The starting design was a helical minibinder of 75 residues, set against a pentapeptide repeat-containing protein from Cyanophyceae.

Target sequence: MNEIENLVRRYEGGERNFRHINLEGANLSNLDFKGADFGGANLRGADLSGADFSGADLSEADLRDANLTETNLNNANLRLSDQRGADLSHAQLKGADLGGSKTSSGARLPELPD

Starting binder: SKNKKLISALTVLIAMIGQRFPEEAEEVQEILEEDLESPEVQTEVILKLIEIVKGDPKMREWFLEQIGEVLEKLQ

Helix 1 of the binder lay across target loops bearing L88, L93 and L98, while helix 4 met the stretch from target S105 to P113. Throughout, residues numbered up to 75 are the binder's and higher ones the target's. All structures and effects were computed, with each design judged at its predicted interface, and none was measured.

Round 1 swapped A15->L and L74->H, where the alanine had rested on target L93 and the leucine on S105. The pair was expected to lower affinity sharply. No reliable bound arrangement emerged. Leucine may have crowded a site sized for alanine, though the histidine could also have been responsible.

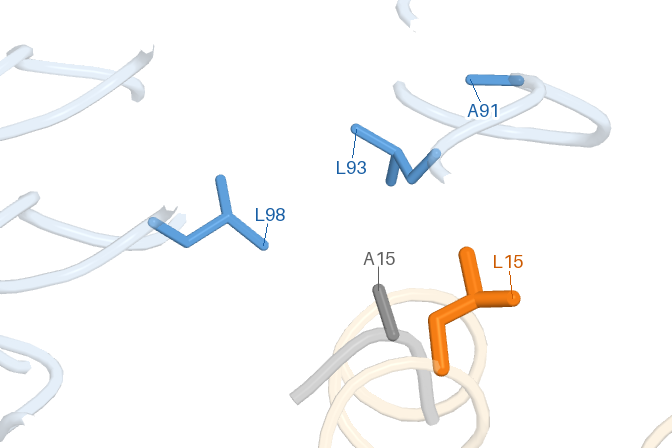
A15->L near target A91, L93 and L98, with the old side chain gray, the new one orange and target residues blue. Here and below, any dashes link polar atoms that lie close in one sampled model; only those that persist from model to model count as bonds in the text.

Round 2 combined K5->E and Q19->K. K5 had lain against S104 and S105, while Q19 hydrogen-bonded to the A96 backbone and touched L112. The predicted consequence was strengthened binding, and both swaps entered the running best. E5 kept S104, K19 only grazed its neighbors, and binder K73 found the S104 backbone. These contacts did not readily explain the gain.

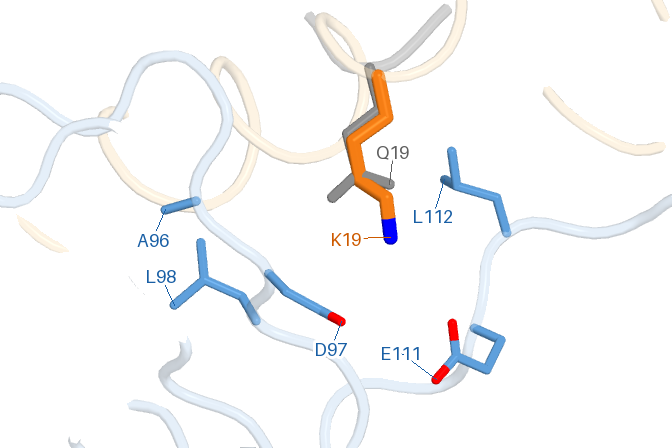
Q19->K beside target A96, D97 and L112.

Round 3 made A9->D and T11->R. A9 had just brushed S104, and T11 had skimmed L88, A91 and L93. The variant was predicted to bind far more weakly than the running best. D9 hydrogen-bonded to T103, S104 and S105, and R11 pressed against S89 and H90. Binder I7 and E33 lost their contacts with those last two residues, suggesting that the bulky arginine had displaced them.

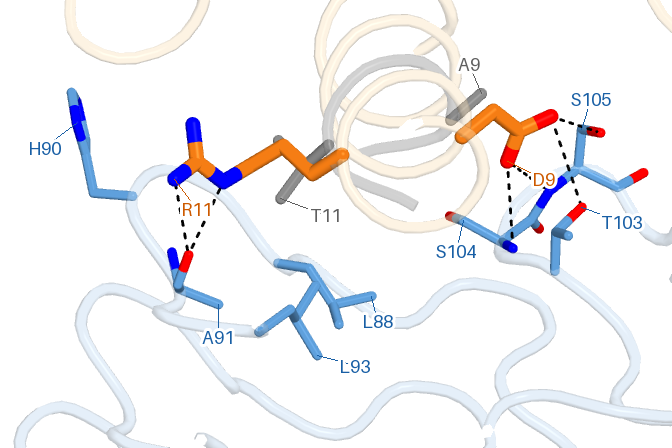
T11->R and A9->D with target H90, A91, T103 and S105.

Round 4 tried K2->P and M16->E. K2 had no lasting contact, whereas M16 sat among L98, L109 and L112. The prediction flagged an affinity loss. E16 gave up L112 and came near the like-charged D97. A carboxylate probably suited this leucine patch poorly, although proline could also have disturbed the helix.

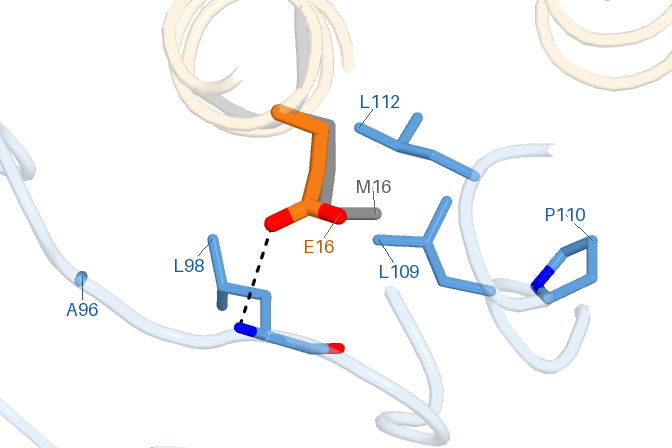
M16->E among target L98, L109 and L112.

Round 5 paired K4->R with I7->S, at positions touching D87 and S89 respectively. Modelled against the target, the variant lost affinity. R4 formed a salt bridge with D87, but S7 held no steady contact. The exposed charge pair may have been worth less than the isoleucine's packing.

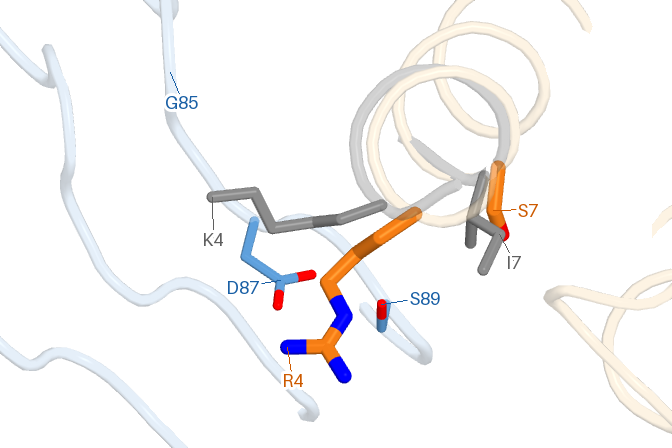
K4->R and I7->S near target D87 and S89.

Round 6 brought back A9->D, now with L36->Q. A9 had been close to S104, and L36 had leaned on H90. These swaps were expected to raise affinity, and both were carried forward. D9 hydrogen-bonded to the T103 and S105 side chains and the S104 and S105 backbone, while Q36 added a bond to the H90 backbone. A short carboxylate is a good acceptor for a loop rich in hydroxyls and amides. The credit could not be divided, but the result pointed to T11->R as the trouble in round 3.

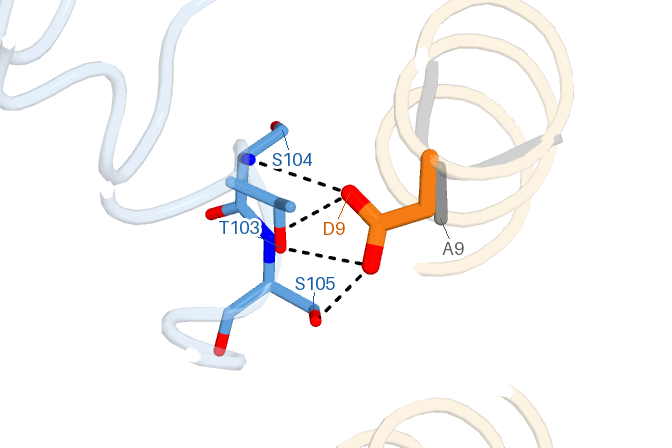
A9->D beside target T103, S104 and S105.

Round 7 introduced E61->D, which lay off the interface, and Q66->I, where glutamine had touched P110. The computed consequence was preserved binding, and the running best was retained. I66 settled on L109 instead, apparently an even trade of packing partners.

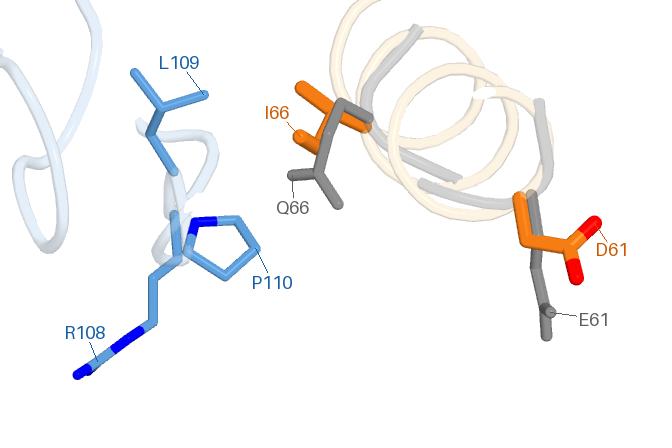
Q66->I and E61->D, shown with target R108, L109 and P110.

Round 8 swapped E5->Q and K58->M. E5 had contacted S104 and S105, and K58 had lain on P113. The variant was predicted to bind more weakly than the running best. Q5 kept only S104, and M58 reached L112 as well as P113, while binder K19 lost L112. The methionine may simply have competed with a neighbor for the same surface.

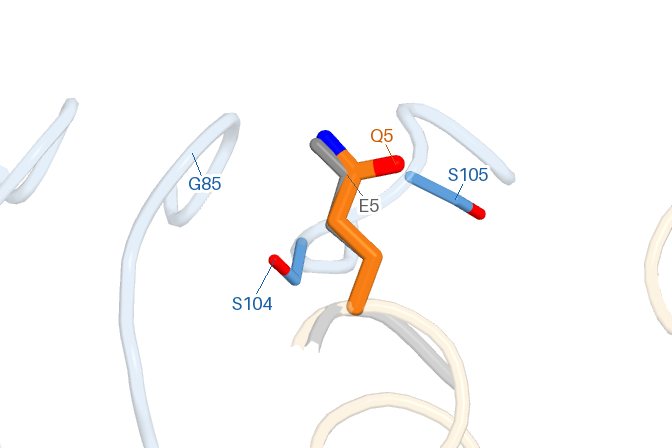
E5->Q near target G85, S104 and S105.

Round 9 made D9->N and R20->M. D9 had gripped the loop from T103 to S105, while R20 covered L112 and bonded to the P113 backbone. A large affinity loss was flagged in the model. N9 still hydrogen-bonded to the loop, but M20 had no stable partner. Either the aspartate's charge or the arginine's hold on the target's tail could have been what was missing.

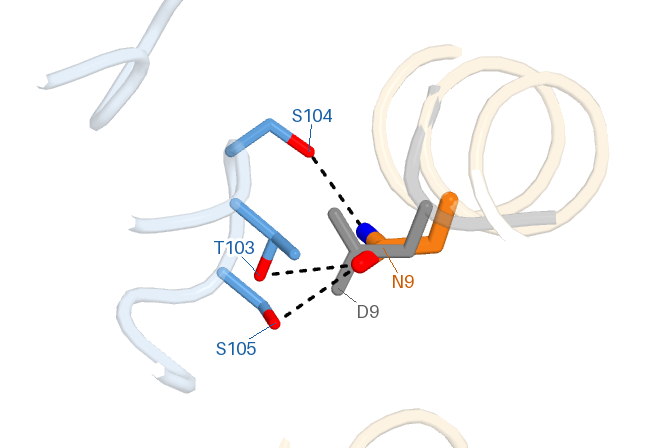
D9->N against target T103, S104 and S105.

Round 10 tested K19->Q and I52->V. K19 now bonded to the G95 backbone and touched L112, and I52 made no steady target contact. The variant showed essentially no change in computed affinity and was not kept. Q19 bonded to A96 and retained L112, so either side chain seemed able to do this job. That hinted that K5->E had mattered more in round 2.

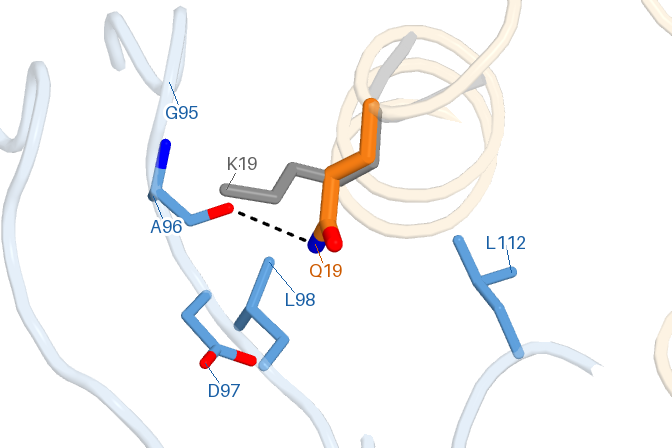
K19->Q with target G95, A96 and L112.

Round 11 combined E5->S and K73->Q, replacing residues that touched S104 and S105, and G106, respectively. The swaps were expected to leave affinity intact, and neither was adopted. S5 kept both serines and hydrogen-bonded to S104, while Q73 touched S105 and G106. Negative charge at position 5 therefore seemed dispensable.

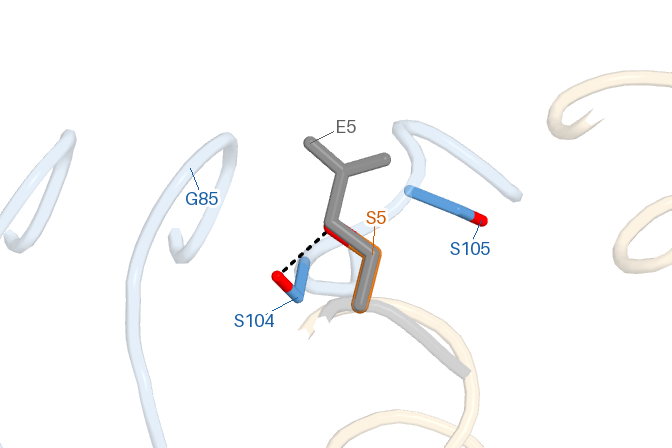
E5->S near target S104 and S105.

Round 12 tried K58->L and K73->H, where the lysines had met P113 and G106. The predicted consequence was weakened binding. H73 fell out of contact, and L58 spread onto L112, which binder K19 again lost. The echo of round 8 suggested that a hydrophobic residue at 58 unsettled its neighbors, though neither round isolated it.

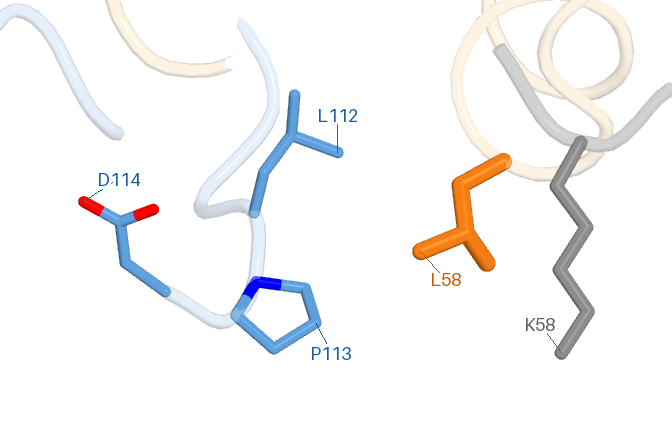
K58->L beside target L112, P113 and D114.

Round 13 paired E5->L, at the contact with S104 and S105, with R20->Y, at the contact with L112 and P113. Binding was expected to be weaker than for the running best. L5 added G85, but Y20 kept only L112, and binder W62 lost its backbone bonds to P110 and E111. A looser hold on the tail was a plausible cause.

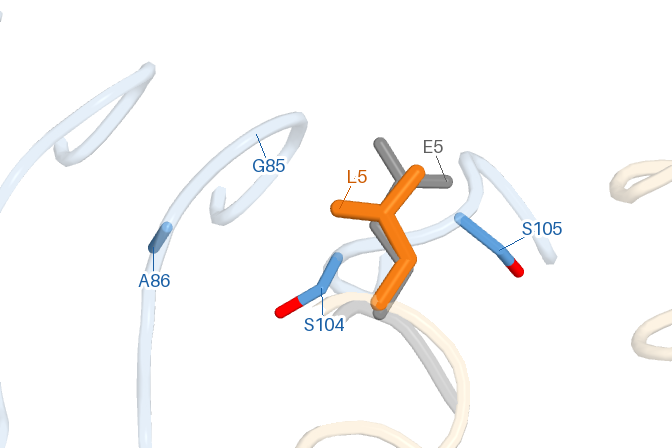
E5->L near target G85, S104 and S105.

Round 14 made K19->R and E69->R. K19 had engaged G95 and L112, and E69 had rested on A107. The prediction flagged no real effect on affinity, so the running best stood. R19 bonded to the backbone of both G95 and A96, while R69 only skimmed R108 and P110. Position 19 again seemed to accept a long hydrogen-bond donor.

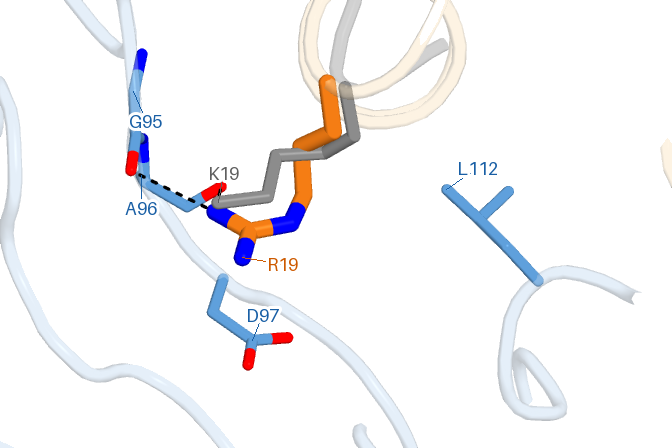
K19->R among target G95, A96, D97 and L112.

Round 15 swapped S8->K and V12->W. S8 had nestled against L88 and bonded to its backbone, and V12 had touched L98 and L109. Modelled against the target, the variant suffered a large loss in affinity. No dependable complex was predicted, probably because one or both larger side chains kept helix 1 from lying close.

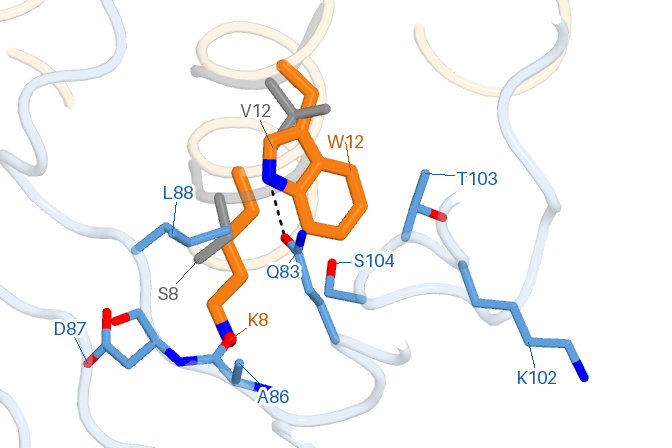
V12->W and S8->K near target A86, L88, T103 and S104.

Round 16 introduced K4->P and M59->P. K4 had touched D87, and M59 had lain on L112 and P113. The pair was expected to lower affinity greatly. P4 still met D87, but P59 lost the target, and binder R20 lost its bond to P113. Proline lacks a backbone amide hydrogen and may have distorted either helix.

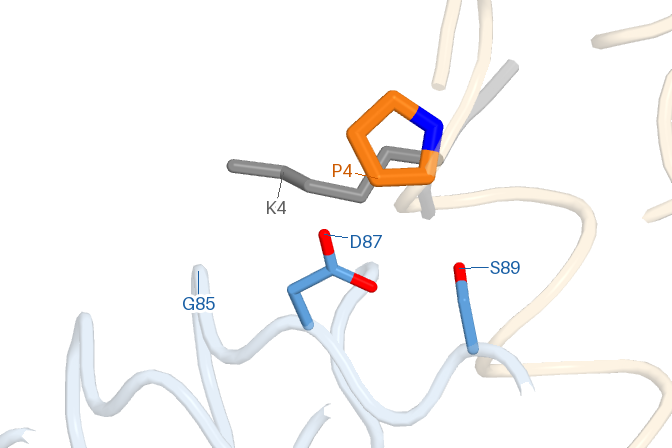
K4->P near target G85, D87 and S89.

Round 17 combined R20->Y and M59->F, both at residues that had engaged L112 and P113. The computed consequence was greatly weakened binding. Y20 kept both contacts this time, but F59 lost P113, and binder D9 packed less closely on its loop. Rigid rings may have fitted the tail less well than flexible chains, shifting the binder.

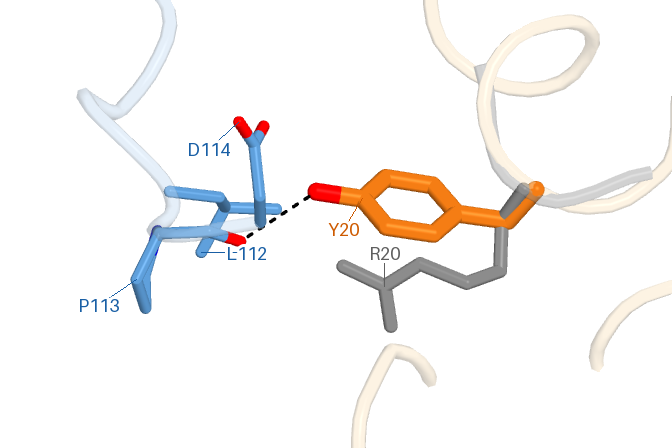
R20->Y beside target L112, P113 and D114.

The best design overall came from round 6 and carried K5->E, A9->D, Q19->K and L36->Q. It was predicted to bind far better than the start, with a confidently modelled interface.

Final binder: SKNKELISDLTVLIAMIGKRFPEEAEEVQEILEEDQESPEVQTEVILKLIEIVKGDPKMREWFLEQIGEVLEKLQ

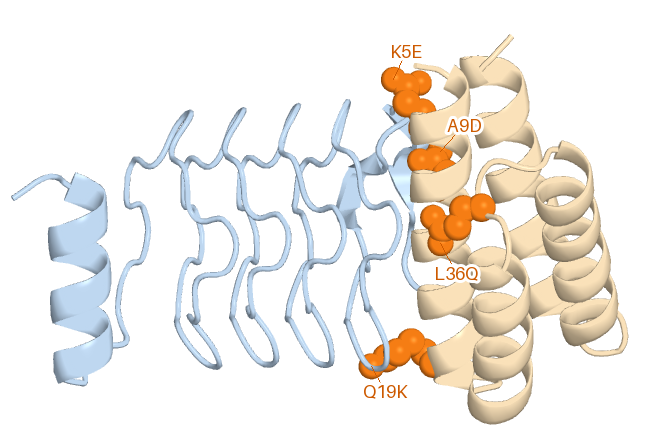
The final complex, with the target pale blue, the binder pale orange and side chains that differ from the start as orange spheres.

Although the swaps always came in pairs, the predictions favored a consistent kind of binder. Helix 1 did best with compact residues at S8, T11, V12 and A15, and with I7 on target S89 and M16 on the leucine patch. The preferred polar partners were D9 for the loop from T103 to S105 and Q36 for H90. Around target L112 and P113, the predictions favored keeping R20, K58 and M59, alongside the untested W62.

Position 19 accepted lysine, glutamine or arginine, position 5 glutamate or serine, and positions 66 and 69 also tolerated change. The predictions argued against added bulk on the close-fitting face of helix 1, an acid among the leucines, prolines in the helices, and hydrophobic replacements at 20 or 58.